What a Minibinder Needs to Hold a DUF6950 Domain

Target, a DUF6950 domain-containing protein from Ascidiaceihabitans (possibly one domain of a longer chain): MTFTRLPDWRKHLLAYLQQTARTPFEEGLNDCALFVAGGVLAMTGHDFAAPYRGQYSTTVGGMRLLRDNGFADHIALAKSHLPTKPLAFANVGDAAVMPSSDGPALGIVQGPNVYVLAPSGLAHLPLTNATEILGV
Starting minibinder, 71 residues: FNEKFNTKKEKINYIQILIDRIKQLREEFIKEFTQFIKDGTEDIVIEDLIKQFIETVFFRLDLIVITIRMN

A model of the two together, with the target as the first chain:
Amino acid sequence: MTFTRLPDWRKHLLAYLQQTARTPFEEGLNDCALFVAGGVLAMTGHDFAAPYRGQYSTTVGGMRLLRDNGFADHIALAKSHLPTKPLAFANVGDAAVMPSSDGPALGIVQGPNVYVLAPSGLAHLPLTNATEILGV
Amino acid sequence: FNEKFNTKKEKINYIQILIDRIKQLREEFIKEFTQFIKDGTEDIVIEDLIKQFIETVFFRLDLIVITIRMN
Repeated sequence: MTFTRLPDWRKHLLAYLQQTARTPFEEGLNDCALFVAGGVLAMTGHDFAAPYRGQYSTTVGGMRLLRDNGFADHIALAKSHLPTKPLAFANVGDAAVMPSSDGPALGIVQGPNVYVLAPSGLAHLPLTNATEILGV
Repeated sequence: FNEKFNTKKEKINYIQILIDRIKQLREEFIKEFTQFIKDGTEDIVIEDLIKQFIETVFFRLDLIVITIRMN
């Protein structure tokens, strides 16, 4: 399954990132697992995380819901909806799989950086750290 | 950056892919910028387009430099 970007996807993505930066971190509403799905929703109108949004309030609860639906983690969910592509072809708005001390995280490509949502807020990491790119 | 090259030919081919991608990015930028001007797009969105184009081209140039330095 592939999603198509809306004509005004840049405006929608900019607005989403600004809103996310001002929104408190909250498991099940504005968290690490939902961040990229929210970006895809903004850019395409499709929310691949819709079955999970608002359905959990803890990290463990979210992981349980994913596993009950056949996904090992939120990255597996994203990969079931988004095609992989080489780093050379990464574009603004694509998703990136980023290594971290707590395991792989998902972020949104913005130029030479990837934005990742953590409990402390939006952070950015170098795009060269990405292990996979998922096309939006 | 996790690319590995077993031969010099693979390394040169990867650099060519990056150069071709830069050419494609230029064409996409021209097309998109022209459409934004025609449509009267908001300045903040046009500024983002220009910024992202500059940064994504420089990112590919950085990848080329990294690739040249690999053994």

The structures and the binding outcomes here are all computed by a model; nothing has been measured in a laboratory.

The binder lays two helices against the target. On the target's side, the site combines helical residues (W9, R10, K11, L13, L14, L17, Q18, L127, T128) with loop residues (L87 to V92 and Q110 to P112). It is partly greasy, partly polar, and positively charged at R10 and K11.

In the starting design, binder helix 1 sets I17, L18 and R21 against target A88, F89 and N91, while E32 and F36 meet target R10. Binder helix 2 brings V45, D48 and L49 to target K11, L14 and R10, then Q52, E55, F59 and R60 to the loops. Binder F1 pairs backbone to backbone with target T128, and binder E42 forms a salt bridge with target K11.

Each variant below is compared with the working design, meaning the best one so far.

1. Q: What happens when binder helix 1 takes R21K and helix 2 takes R60F together?
A: The pair comes out far behind in the prediction, and the working design stays as it is. Before the change, R21 packs against target F89 and hydrogen-bonds to N91, while the R60 side chain bonds to the backbone of A88 and A90. With both substitutions the model settles on no reliable binding arrangement, so there are no new contacts to read. Losing two arginines that both hydrogen-bond to this loop may be the cause, but the pair can't show which matters more.

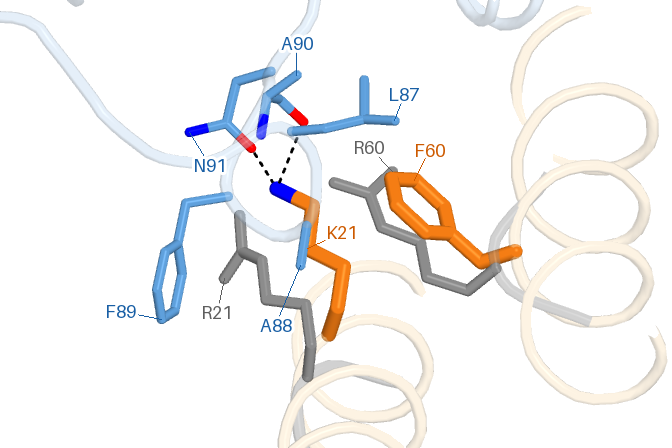
Close-up of R21K and R60F, with the old side chains in gray, the new ones in orange and target residues L87, A88, F89, A90 and N91 in blue. Throughout, dashed lines are the polar contacts of just the one model drawn; the description keeps to bonds found in a majority of the models.

2. Q: What do D43E and Q52T, both on binder helix 2, do together?
A: The modelled interface improves, and both substitutions are carried forward. Residue 43 has no lasting target contact before or after. Q52 packs on target V92 and bonds to Q110 and the backbone of G111; T52 keeps V92 but swaps the other two for a hydrogen bond to target R10. Binder V45 also comes to pack on R10. The shorter polar side chain may suit the space between V92 and R10, though D43E could contribute in ways the contacts don't show.

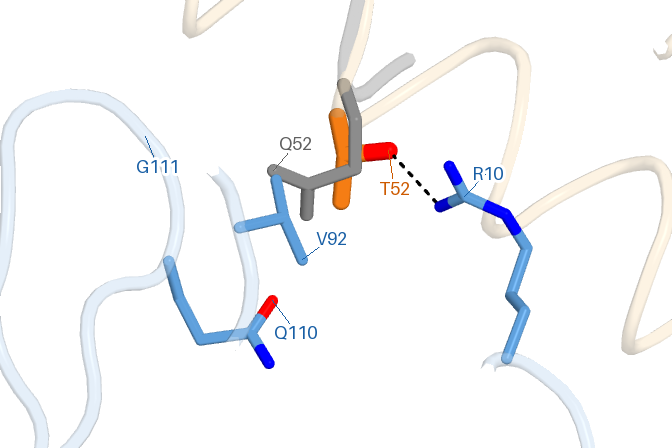
Close-up of Q52T, with target residues R10, V92, Q110 and G111.

3. Q: Can a histidine stand in for the arginine on helix 1, as R21H?
A: Predicted affinity falls, and the substitution is dropped. H21 still packs on target F89, but the hydrogen bond that R21 makes to target N91 is gone. The shorter side chain probably no longer reaches that polar partner.

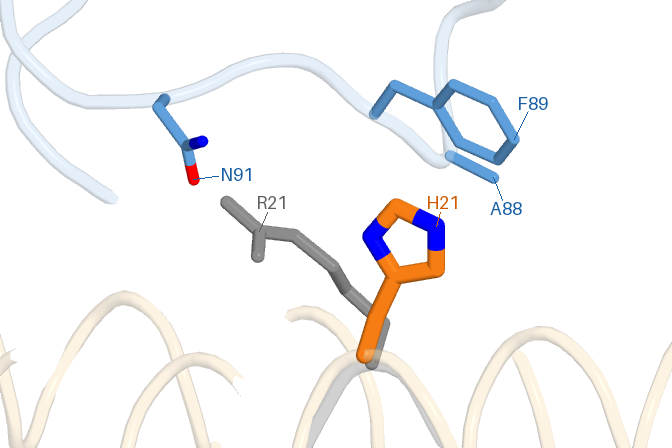
Close-up of R21H, with target residues A88, F89 and N91.

4. Q: How does a negative charge fare near the binder's start, as N2E?
A: This is a poorer predicted binder, so N2 stays. N2 only grazes target A130 and T131, and E2 keeps no steady contact at all. Neighbouring F1 does gain packing on target T128, which evidently doesn't make up the difference. The contacts offer no clear reason beyond that small loss.

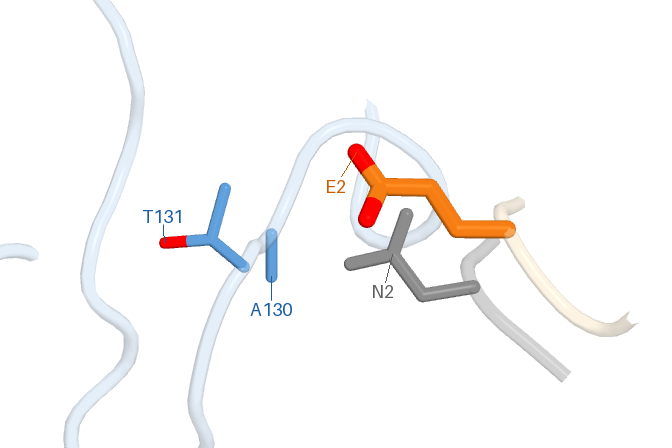
Close-up of N2E, with target residues A130 and T131.

5. Q: What does a larger, aromatic side chain do in the middle of helix 2, as L63F?
A: It is expected to hurt badly, and L63 is kept. L63 lightly touches target L87 and T128, whereas F63 packs on A88. The surroundings shift too: R60 turns to F89, L18 moves from A88 to F89, R21 loses its bond to N91, and F1 loses its backbone pairing with T128. The bulkier ring probably forces this rearrangement.

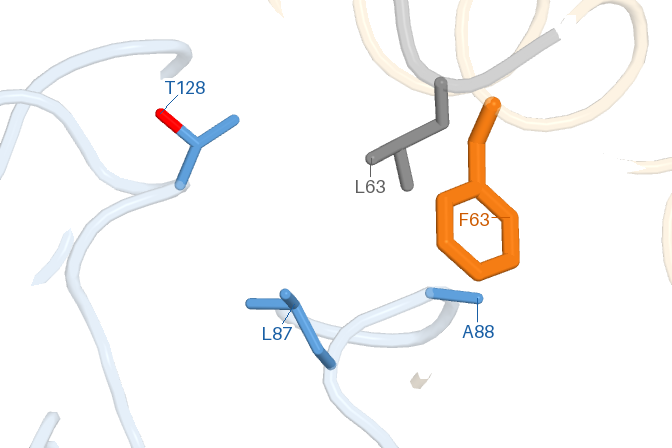
Close-up of L63F, with target residues L87, A88 and T128.

6. Q: What follows from N2A in the first loop combined with R21E on helix 1?
A: The variant falls far behind in the prediction, and neither substitution is kept. A2 loses the faint touch on target A130 and T131. E21 still packs on target F89 but no longer bonds to N91; R60 takes up that bond instead. F1 gives up its backbone pairing with T128 and packs on L87, while F59 loses P112. Reversing the charge at position 21 may be part of the trouble, but the two changes aren't separated.

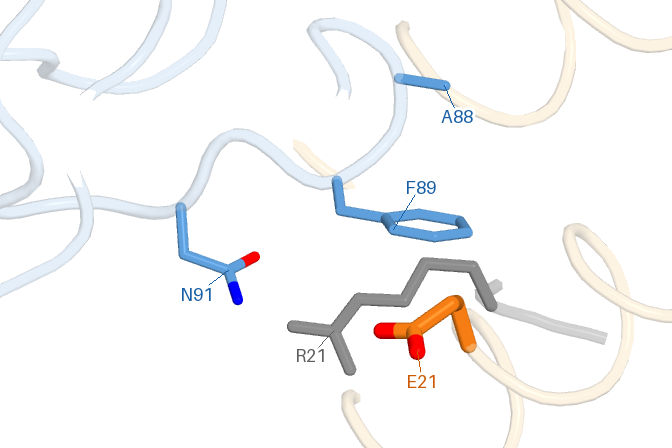
Close-up of R21E, with target residues A88, F89 and N91.

7. Q: How do F1Y, in the first loop, and I66V, late in helix 2, work as a pair?
A: They make a poorer predicted binder, and the working design is unchanged. Y1 keeps the backbone pairing with target T128 and even packs on that residue. V66, being smaller, loses the light touch that I66 has on T128. That loss looks too small to account for the result, so the contacts leave it largely unexplained.

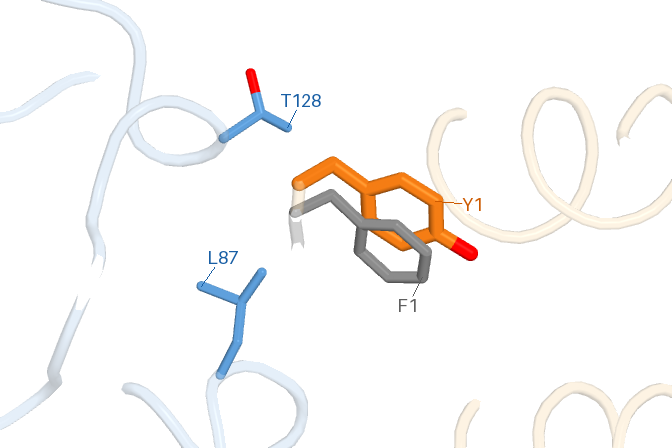
Close-up of F1Y, with target residues L87 and T128.

8. Q: What if two greasy positions on helix 2 change at once, as I44V and L63N?
A: The modelled interface deteriorates sharply, and both changes are discarded. I44 packs on target L14, and L63 lightly touches L87 and T128. In the variant the model finds no dependable pose, so neither new side chain can be placed. Putting a polar asparagine in a greasy position is a plausible cause, but I44V can't be ruled out.

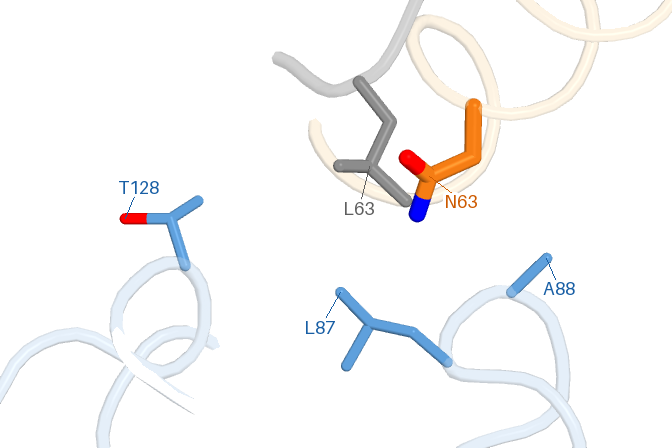
Close-up of L63N, with target residues L87, A88 and T128.

9. Q: Does a single added hydroxyl matter at helix 2's large aromatic, as F59Y?
A: Predicted affinity drops steeply, and F59 remains. F59 packs on target L87, P112, L127 and T128. Y59 keeps the last three, trades its packing on L87 for a hydrogen bond to that residue's backbone, and I66 gains packing on T128. The contact list looks healthy, so the likeliest reading is that a polar group sits poorly in this greasy pocket.

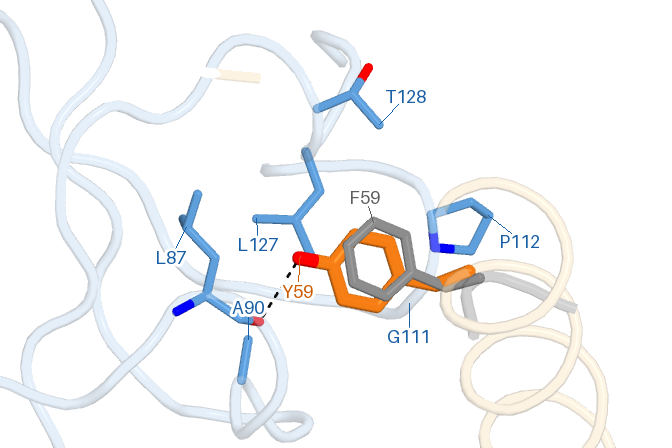
Close-up of F59Y, with target residues L87, A90, G111, P112, L127 and T128.

10. Q: What do I44E and D48Y do on the stretch of helix 2 facing the target's first helix?
A: Together they come out ahead in the prediction, and both join the working design. I44 packs on target L14; E44 does too, and adds a hydrogen bond to Q18. D48, which has a salt bridge with R10 and packing on L14, becomes Y48, which packs on R10, L14 and Q110 and bonds to Q110. E32 also packs on R10 now, while V45 lets go of it. The tyrosine's larger, aromatic yet polar side chain may suit this mixed patch, though credit can't be divided between the two.

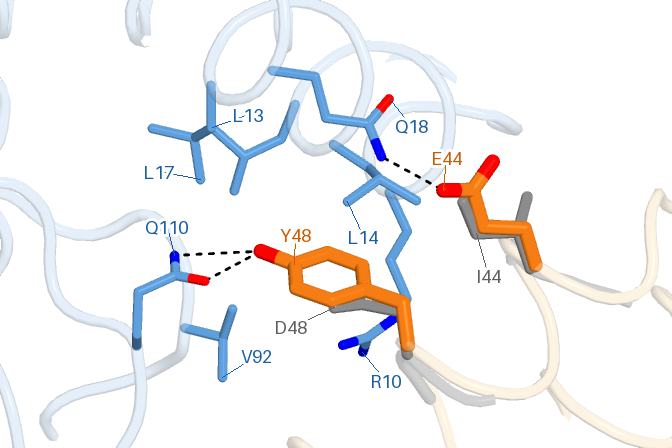
Close-up of D48Y and I44E, with target residues R10, L13, L14, L17, Q18, V92 and Q110.

11. Q: And a positive charge at the aromatic position of helix 2, as F59K?
A: The prediction puts this variant far behind, and F59 stays. The phenylalanine's packing on target L87, P112, L127 and T128 has no successor, because no trustworthy pose emerges. A charged side chain is probably unwelcome among these mostly greasy neighbours.

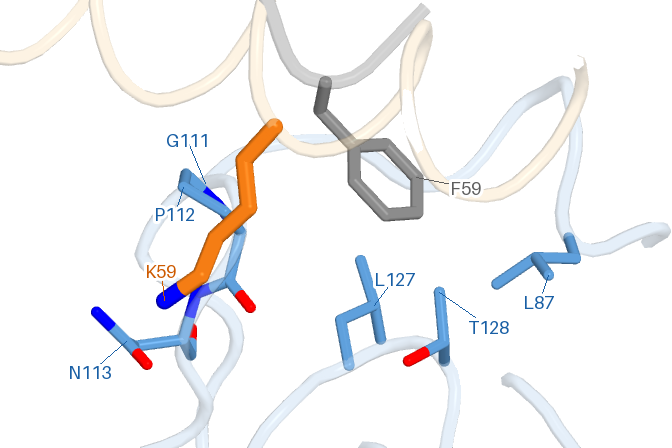
Close-up of F59K, the variant laid onto the earlier design's pose, with target residues L87, G111, P112, N113, L127 and T128.

12. Q: Could a big aromatic serve on helix 1, as R21W?
A: It is expected to hurt a great deal, so R21 is retained. The arginine both packs on target F89 and bonds to N91. With W21 the model can't commit to a binding arrangement. Tryptophan brings bulk but not arginine's charge, and it may simply be too large here.

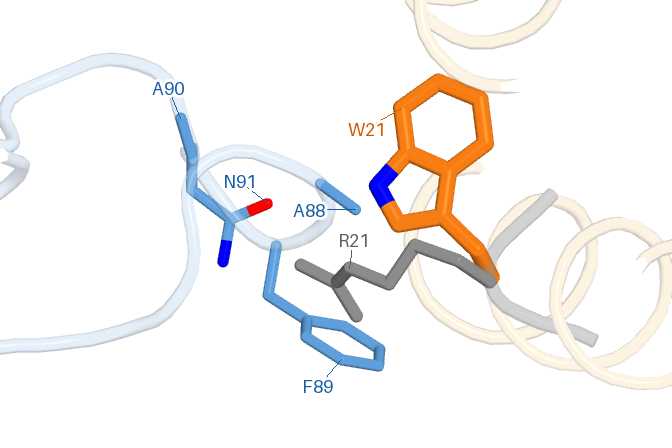
Close-up of R21W, with target residues A88, F89, A90 and N91.

13. Q: What comes of E55S and L63R, both on helix 2?
A: This pair is a much poorer predicted binder, and neither change is kept. E55 packs on target P112, and L63 packs on L87 in the working design. Both contacts go unreplaced, since the variant yields no pose worth reading. A short serine offers less to pack with and an arginine puts charge beside a leucine; either could be responsible.

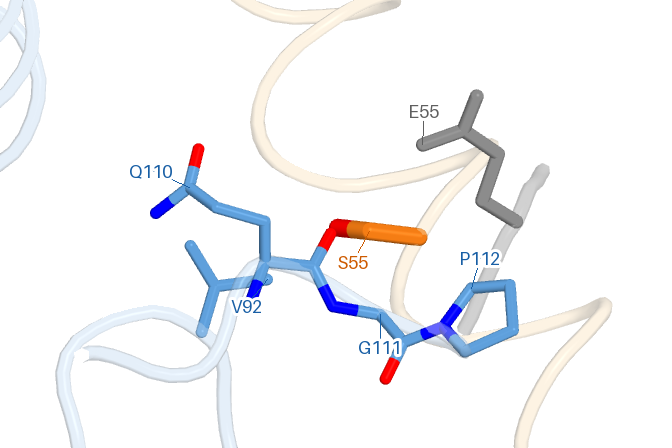
Close-up of E55S, the variant laid onto the earlier design's pose, with target residues V92, Q110, G111 and P112.

14. Q: What if helix 1 takes E32Q while helix 2 takes T52V?
A: The modelled interface worsens greatly, and the working design holds. E32 packs on target R10 and forms a salt bridge with it; T52 bonds to R10 and packs on V92. The variant has no settled pose. Both substitutions remove something polar or charged that engages R10, which may explain the fall, but they aren't told apart.

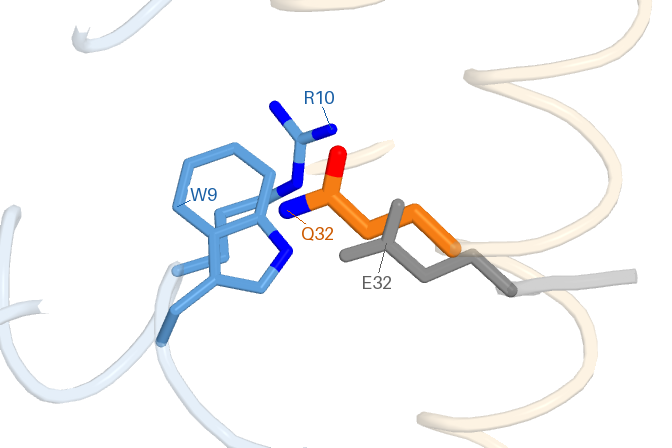
Close-up of E32Q, the variant laid onto the earlier design's pose, with target residues W9 and R10.

15. Q: How do F1I in the first loop and E44A on helix 2 fare together?
A: They come out behind in the prediction, and both are left out. I1 gains a good deal: packing on target L87, A130, T131, E132 and I133, and backbone pairing with A130 as well as T128. A44 only brushes L14 and loses the bond to Q18. The lost polar contact at position 44 may outweigh the gains, but the contacts alone don't settle it.

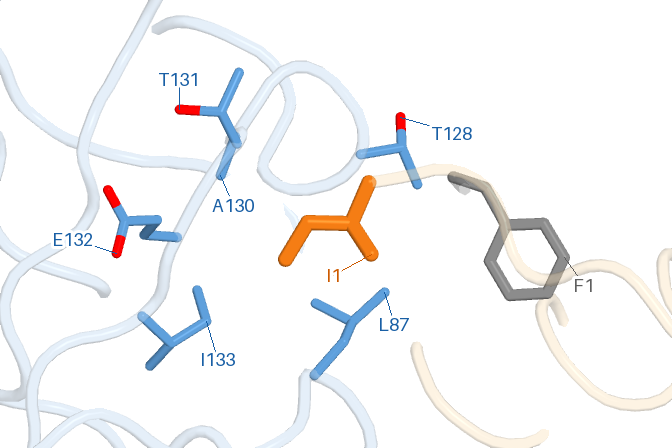
Close-up of F1I, with target residues L87, T128, A130, T131, E132 and I133.

16. Q: What if two glutamates lose their charge, as E32Q on helix 1 and E55Q on helix 2?
A: Predicted affinity falls, and both glutamates stay. Q32 keeps a hydrogen bond to target R10 but not the salt bridge or the packing. Q55 still packs on P112, as E55 does. T52 also loses its bond to R10. Weaker charge pairing with R10 is the likeliest reason, though E55Q may contribute.

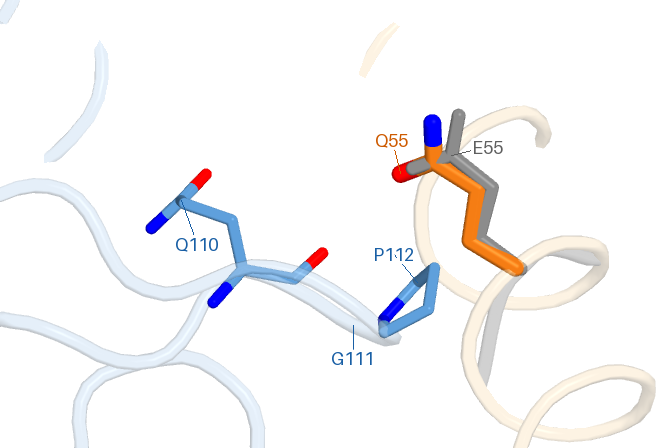
Close-up of E55Q, with target residues Q110, G111 and P112.

17. Q: What does R60F do by itself on helix 2, with R21 in place?
A: The variant is a better predicted binder, and F60 is carried forward. R60 bonds through its side chain to the backbone of target A88 and A90. F60 packs on A88 instead, and R21 now makes those same two backbone bonds while also packing on A88. A greasy ring probably suits the alanine, with the polar work passing to R21.

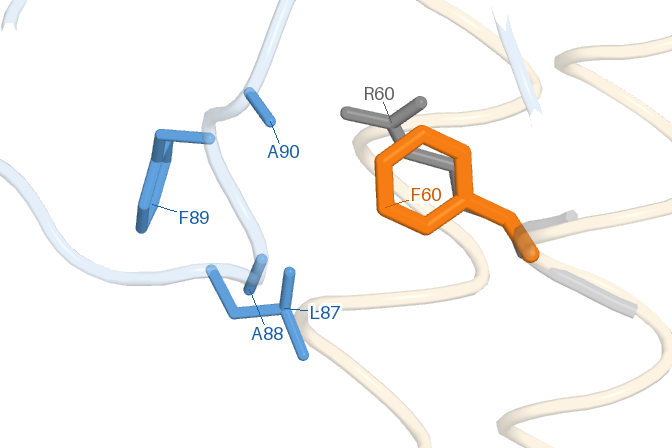
Close-up of R60F, with target residues L87, A88, F89 and A90.

18. Q: Does a lysine matter on helix 1 where nothing touches the target, as I19K?
A: It is expected to hurt severely, and I19 stays. I19 has no steady target contact, and with K19 the model reaches no firm pose. The contacts don't explain this; perhaps the greasy side chain helps hold the binder itself together.

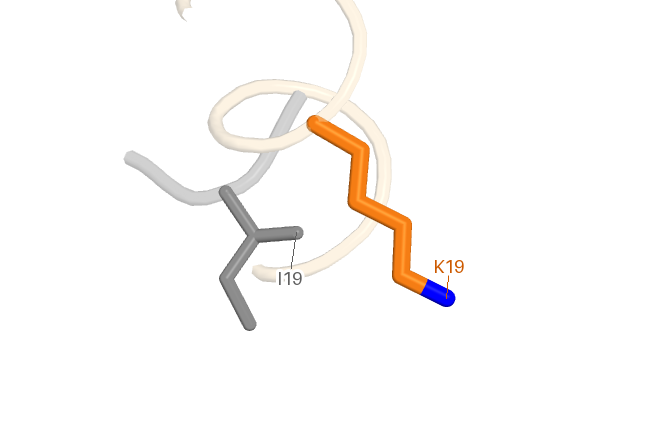
Close-up of I19K, where no target residue is close enough to be drawn.

The best design overall is therefore the one reached with R60F, carrying D43E, I44E, D48Y, Q52T and R60F. It is predicted to bind far better than the start.

Final design: FNEKFNTKKEKINYIQILIDRIKQLREEFIKEFTQFIKDGTEEEVIEYLIKTFIETVFFFLDLIVITIRMN

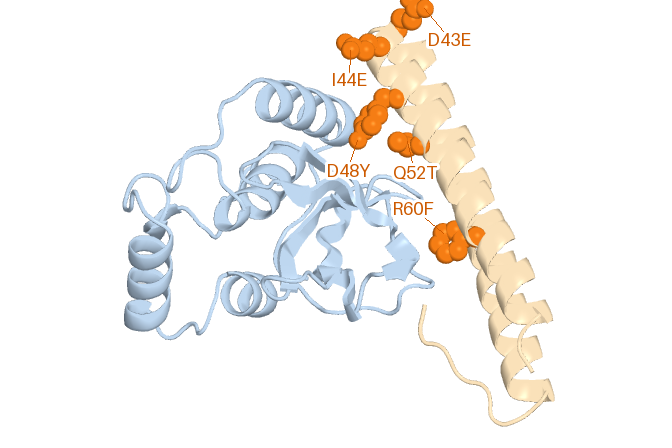
The whole final complex, with the target in pale blue, the binder in pale orange and the side chains that differ from the start as orange spheres.

What does this target want from a binder? The predictions favor a greasy aromatic at position 59, set against target L87, P112, L127 and T128; neither a hydroxyl nor a charge is tolerated there. They favor arginine at 21, where lysine, histidine, glutamate and tryptophan all fare worse, although lysine and glutamate were tried only alongside other changes. Phenylalanine at 60 helps when R21 is there to bond with the loop; it failed alongside R21K, in an earlier background.

Around target R10, the predictions favor a negative charge at 32 and, more tentatively, threonine at 52 and tyrosine at 48. Glutamate at 44 looks useful for reaching Q18, and glutamate at 55 for packing on P112, but both rest on paired changes. Leucine at 63 is best left alone: phenylalanine there does badly, as do the pairs containing asparagine or arginine. Changes at positions 1 and 2 bring no predicted gain, even when they add contacts. Finally, I19 is a caution that a residue without target contacts can still matter.